# Nanobody mutations against an acyl carrier protein

The target is an acyl carrier protein from Chloroflexota.

Target sequence: MSVSPSVEETVKKIVMRIVRKKEDEYSPNATFEDMKADSLDIVQILVAVEDTYDIEIPDEDLEDVTDMESFVTVIERIIAEKE

Starting nanobody, numbered sequentially along the chain: QVQLVESGGGLVQAGASLRLSCAASGSALGYSRILGGWYRQAPGKQRELVAAIVSAIPFANYADSVKGRFTISRDRAKNMVYLQMNSLKPEDTAVYYCNFKPFGPDYSEESWGQGTQVTVSS

The two are predicted to dock like this:
């Protein structure tokens, strides 16, 4: 029996795969710079998340994203607003 | 598709500053994900990334050779990307190209400008 992963768990898997790091290096307080992400990594992460949830994240909703927790929070809100 | 026009290049002495501008227009400007960048190519060398900026998250990265001297910025309202080049060195001499890489479900067509020459004399 499997349980659907949380948004945070899904985002963690996407981010860590794209930045090529082990999942145990993830922290909700890590910034994209802490993860050693470059600009291409970030764009790929955004596209992967949007594809996974079939959502579009407006640029203005991302302007204040600084760390993984704030990124996850934005995604959770947009998924909830889909209704 | 996006049309890109670079400006701001020229001949300057070492230690001077220049600001390059990239004006974007066209149908791809509606993409939600655009990676903007400045590349350069000196004669006989491969084109290299100078700086890249993400449209949504305030994040930019730079080639090691330009860190601390160059700053990339974006004005989304005007569809402009800028490269502020300070403390220019003769080795910065190159043709500088603006690049927009749109990302979307059905498209991945990048756009390049024609380039603007930057020449730094000693």

All structures and effects on binding here are computed predictions, not measurements.

## CDR2 and its neighbors

Q: What does V54->A/F59->V/D106->Y do to the starting nanobody?

A: Computed binding goes up sharply, and this mutant becomes the parent. In CDR2, A54 keeps target S39 and I42 but loses V43, while V59 keeps target D38 and I42 but loses E33 and S39. CDR3's Y106 grazes target E56, where D106 had no steady contact. Smaller side chains may seat CDR2 better, and shedding an acid may suit this acidic target, but neither effect is isolated.

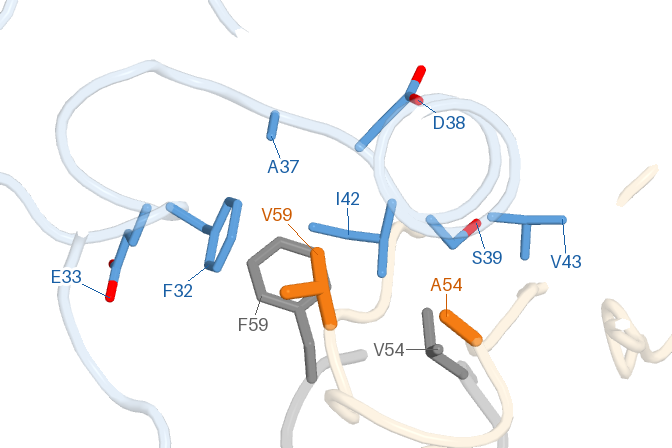
F59->V and V54->A near target D38, S39, I42 and V43, with old side chains gray, new ones orange and target residues blue. Dashes in these pictures mark polar contacts in a single prediction; the discussion ignores those that don't recur across predictions.

Q: How does I57->K fare?

A: Computed binding goes down steeply. The binder's I57 rests against target F32 and L62, whereas the lysine mutant has no reliable pose. This hydrophobic patch probably cannot accommodate a charge.

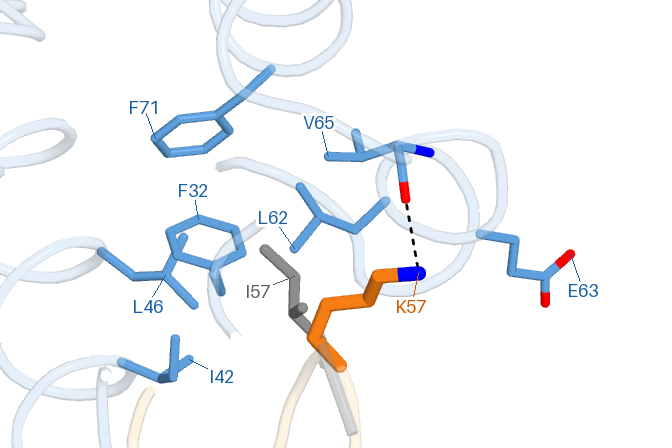
I57->K near target F32, I42, L46 and L62.

Q: What about L35->E/S55->D/V59->Y?

A: Computed binding goes down. E35 in CDR1 hydrogen-bonds to target S39 and the L40 backbone but loses leucine's contact with V43. Y59 spreads onto target F32, E33 and A37, and D55 sits close to target D59. Repulsion between those acids and lost hydrophobic packing may outweigh the added contacts.

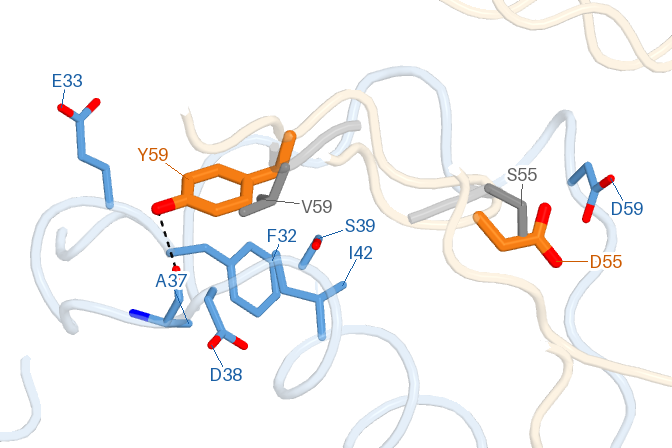
V59->Y and S55->D near target F32, A37, I42 and D59.

Q: What follows from A52->N/A56->D/F103->R?

A: A large drop in computed binding, with no dependable pose. In the parent, A52 brushes target S39, A56 meets target D59 and L62, and F103 covers target L40 and V43. An acid beside an acid, or arginine on a nonpolar surface, could each be responsible.

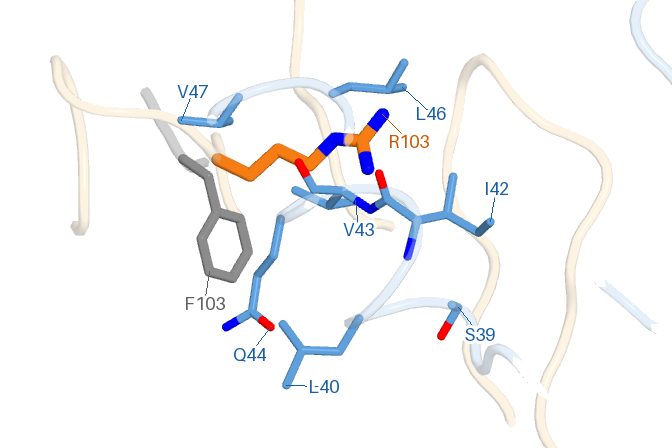
F103->R laid onto the parent's pose, near target L40, V43 and V47.

Q: How does A56->L/I57->F/Y106->R compare with the parent?

A: Computed binding goes down. L56 reaches target F32, I42 and L46, F57 trades target L62 for I42 and V65, and R106 forms a salt bridge with target E56. In the binder's framework, R74 gains a bridge to target D59 while R76 loses one to E63. The bulkier loop may shift the fit, though the contacts leave the loss unexplained.

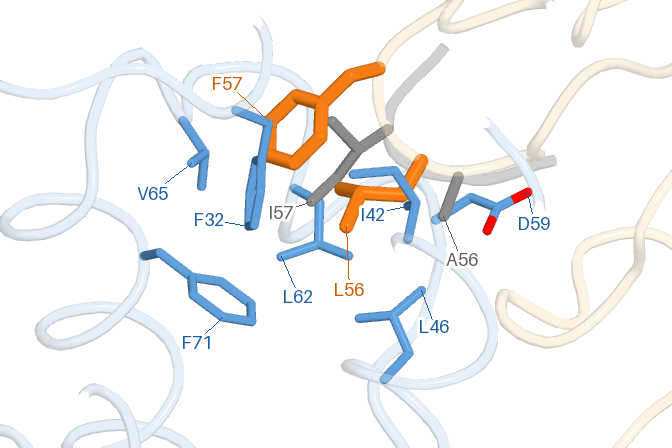
A56->L and I57->F near target F32, I42, L46, L62 and V65.

## CDR1 and CDR2 along the target's S39–E50 stretch

Q: What happens with I34->A/L35->G/I53->G?

A: Computed binding goes far down, leaving the pose uncertain. The binder's I34 and I53 hardly reach the target, but L35 lies across target S39, L40 and V43. Trimming all three probably removes both interface packing and support for the loops.

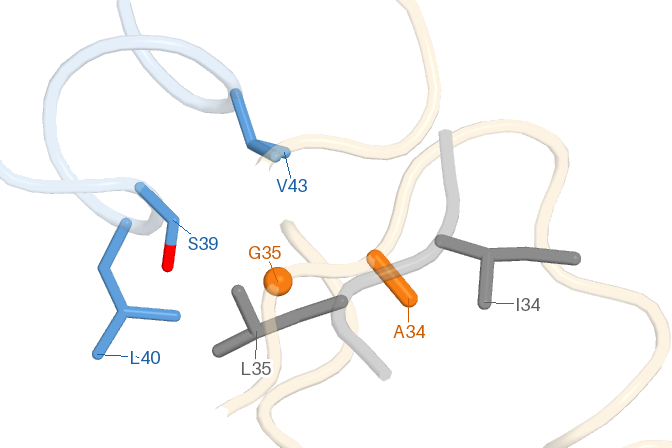
L35->G and I34->A near target S39, L40 and V43.

Q: And with R33->N/V59->I/N61->L?

A: Computed binding goes down heavily, and no trustworthy pose emerges. The parent's R33 lies along target L46 and V47, forms salt bridges with E50 and D59, and hydrogen-bonds to the target's I57 backbone. Binder N61 hydrogen-bonds to target S39 through both its backbone and side chain. Asparagine lacks arginine's reach and charge, and leucine's side chain cannot hydrogen-bond, so either loss may matter more than enlarging V59.

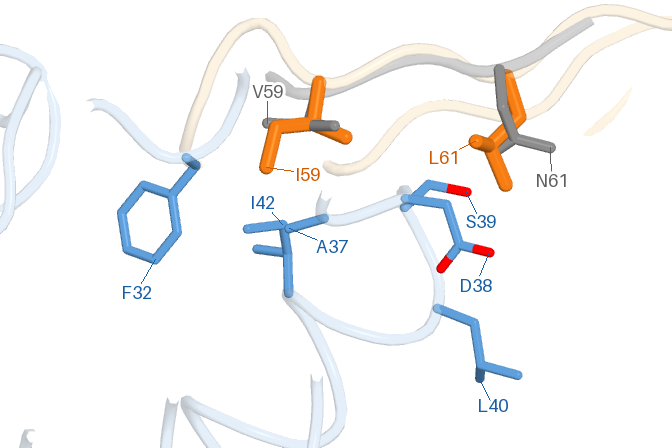
V59->I and N61->L laid onto the parent's pose, near target D38, S39 and I42.

Q: What is the effect of R33->Y/A54->V/Y106->W?

A: Computed binding goes down sharply, without a credible pose. Tyrosine cannot reproduce R33's salt bridges, a plausible cause. The mutant also restores bulk beside target S39 and I42 and enlarges the lightly engaged Y106, so the blame may be shared.

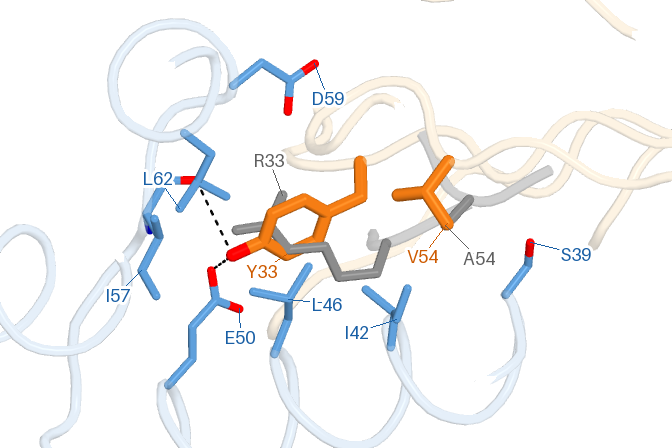
R33->Y and A54->V near target S39, I42, E50 and D59.

Q: Where does A52->S/S55->N/F103->L leave computed binding?

A: It goes down. S52 and N55 turn glancing contacts into hydrogen bonds with target S39 and D59, respectively. L103 keeps target V43 but loses L40, suggesting that the new bonds do not repay the aromatic ring's wider coverage.

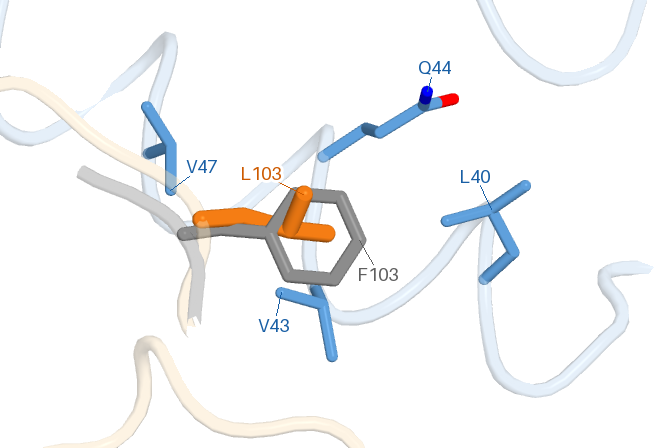
F103->L near target L40 and V43.

Q: How does R33->L/L35->K/V59->I turn out?

A: Computed binding goes down a long way, and the pose is unresolved. Position 33 loses its charge beside target E50 and D59, while position 35 gains one against target L40 and V43. Both look mismatched, and the contribution of I59 is unknown.

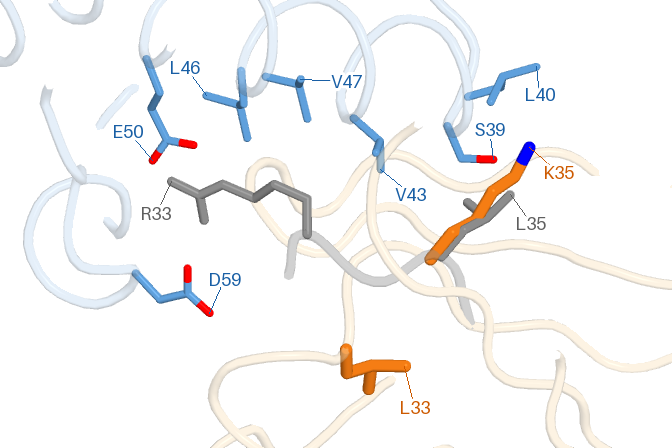
R33->L and L35->K laid onto the parent's pose, near target L40, V43, E50 and D59.

Q: What does R33->V/A54->I/S55->G do?

A: Computed binding goes down steeply, with no reliable placement. Valine cannot span R33's acidic partners, isoleucine may crowd target S39 and I42, and glycine may loosen CDR2. Every R33 replacement so far fares badly, though always alongside other mutations.

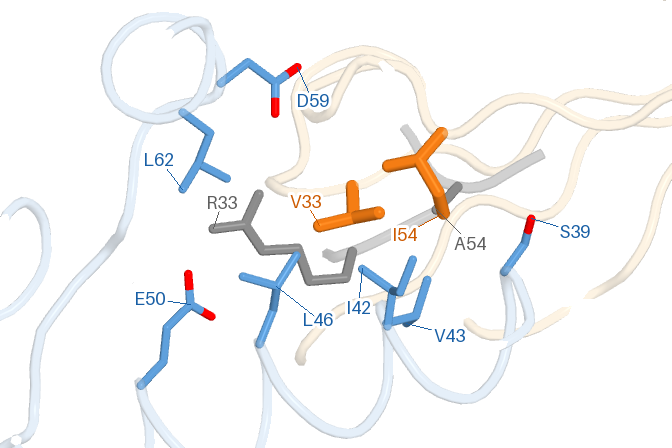
R33->V and A54->I near target S39, I42, E50 and D59.

Q: What comes of I53->P?

A: A large fall in computed binding, and an uncertain pose. The binder's I53 only skims target S39, so lost contact explains little. Proline restricts the backbone and removes its amide hydrogen, which may distort CDR2.

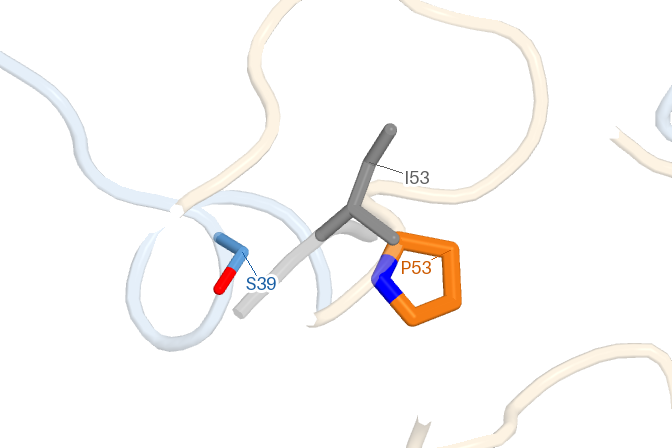
I53->P near target S39.

## The three loops and the target's acidic residues

Q: How does S55->G/N61->E/G104->N fare?

A: Computed binding goes far down, with no convincing pose. The parent's S55 and G104 make only faint contacts, with target D59 and V47 respectively. E61 is the likeliest culprit, since it could disrupt the hydrogen bonds to target S39 and puts an acid beside target D38.

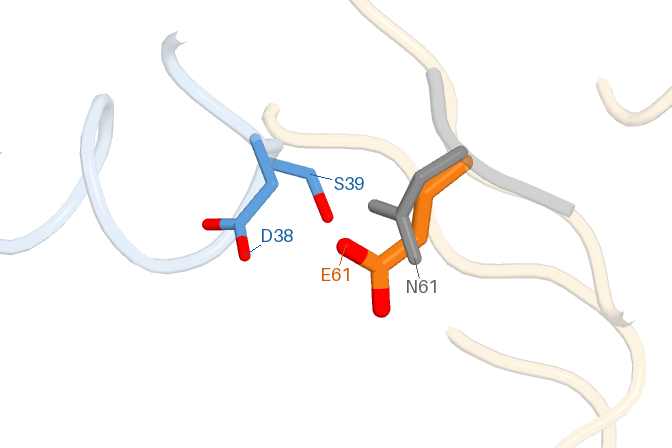
N61->E near target D38 and S39.

Q: What about Y31->T/S55->R/G104->R?

A: Computed binding goes up sharply, making this the new parent. R104 lies against target V47 and forms salt bridges with E50 and D51, a good match for arginine's long stem and charged tip. R55 pairs with target D59, while binder position 31 has no steady contact before or after. The new charge pairs plausibly help, but their shares are unknown.

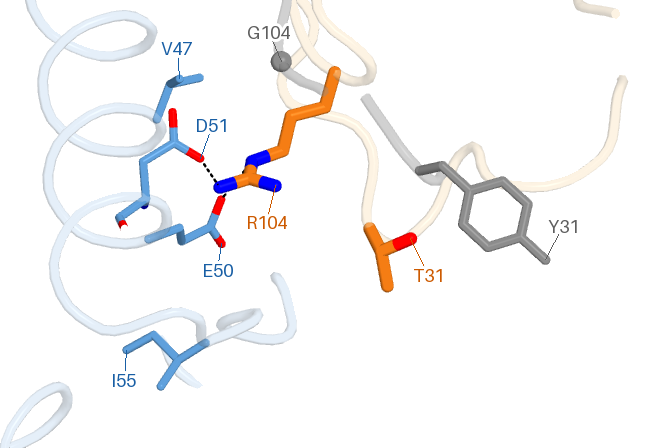
G104->R and Y31->T, with target V47, E50 and D51.

Q: What does L35->I/A54->G/A56->S do to this parent?

A: Computed binding goes down greatly, and the pose becomes unreliable. Isoleucine branches differently from L35 against target L40 and V43, glycine removes A54's packing on target S39 and I42, and serine adds polarity near target L46 and L62. Together, these modest changes may spoil a close fit.

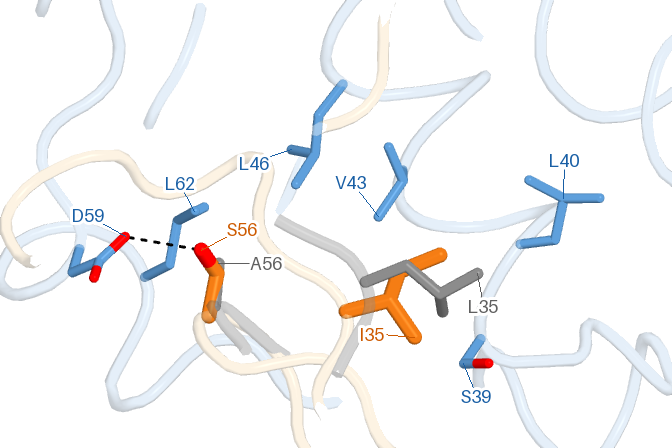
L35->I and A56->S near target L40, V43, L46 and L62.

Q: What is the result of G30->P/A52->V/Y106->F?

A: Computed binding goes down. In this parent, Y106 touches target V47 and D51 and hydrogen-bonds to D51, whereas F106 makes no steady contact, suggesting the hydroxyl holds the ring in place. P30 also loses glycine's light touch on target D59, while V52, like alanine, just brushes target S39.

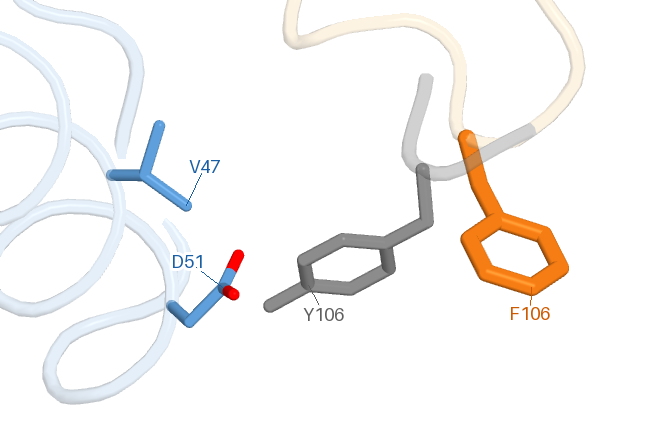
Y106->F near target V47 and D51.

Q: How does G30->H/I57->F/Y106->S compare?

A: Computed binding goes down sharply. F57 keeps target F32 and L62 and adds I42 and V65, but neither H30 nor S106 holds a steady contact. Serine is probably too short to replace tyrosine at target D51. As in the earlier F57 mutant, broader packing brings no net gain.

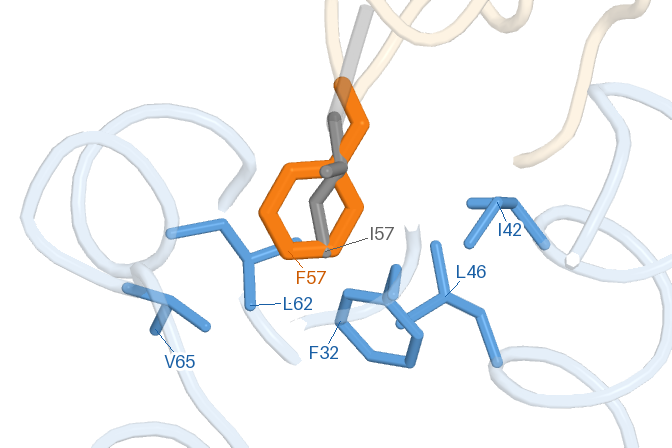
I57->F near target F32, I42, L62 and V65.

Q: What does S32->T do?

A: Computed binding stays about level, so the parent is kept. Serine's faint contact with target D59 disappears, suggesting that it contributes little.

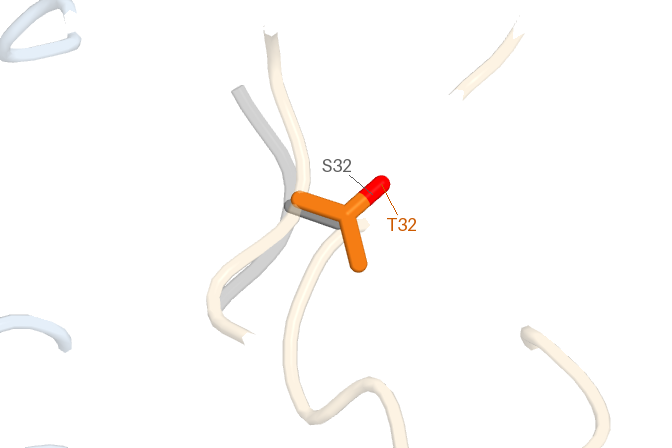
S32->T, with no target residue close enough to be drawn.

Q: What happens with R55->Y?

A: Computed binding goes up, and the mutation is kept. Y55 only grazes target D59, giving up arginine's salt bridge, while the binder's R76 gains one with target E60. The R55 bridge therefore appears dispensable, although the contacts do not fully explain the gain.

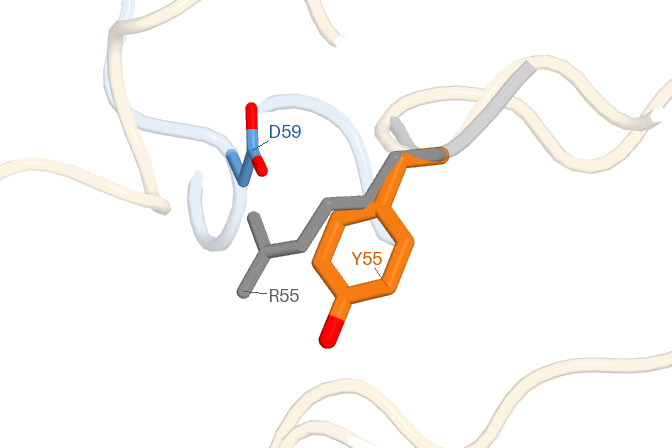
R55->Y near target D59.

## The whole interface

The best design overall carries Y31->T/V54->A/S55->Y/F59->V/G104->R/D106->Y, and its computed binding is far above that of the starting nanobody.

Final sequence: QVQLVESGGGLVQAGASLRLSCAASGSALGTSRILGGWYRQAPGKQRELVAAIAYAIPVANYADSVKGRFTISRDRAKNMVYLQMNSLKPEDTAVYYCNFKPFRPYYSEESWGQGTQVTVSS

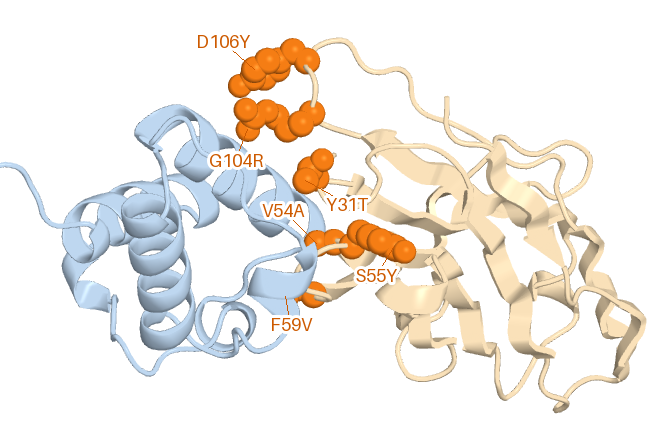
The final complex, with the target pale blue, the binder pale orange and side chains that differ from the start as orange spheres.

The predictions favor hydrophobic side chains over the target's nonpolar face: binder L35 and F103 on target L40 and V43, and binder I57 on target F32, I42 and L62. Beside target I42 they favor the compact binder residues A54 and V59, with N61 hydrogen-bonding to target S39.

Around that face, the predictions favor long, basic side chains that reach the target's acids. Binder R33 pairs with target E50 and D59, R104 with E50 and D51, and R76 with E60 and E63. Binder Y106 adds a hydrogen bond to target D51, and at binder position 55 tyrosine is preferred to arginine.

Single mutations argue against lysine at binder position 57 and proline at 53. Combined mutants suggest, less firmly, avoiding acids near target D38 and D59, charges at binder positions 35 and 103, extra bulk at 56 and 57, and replacement of R33, N61 or Y106.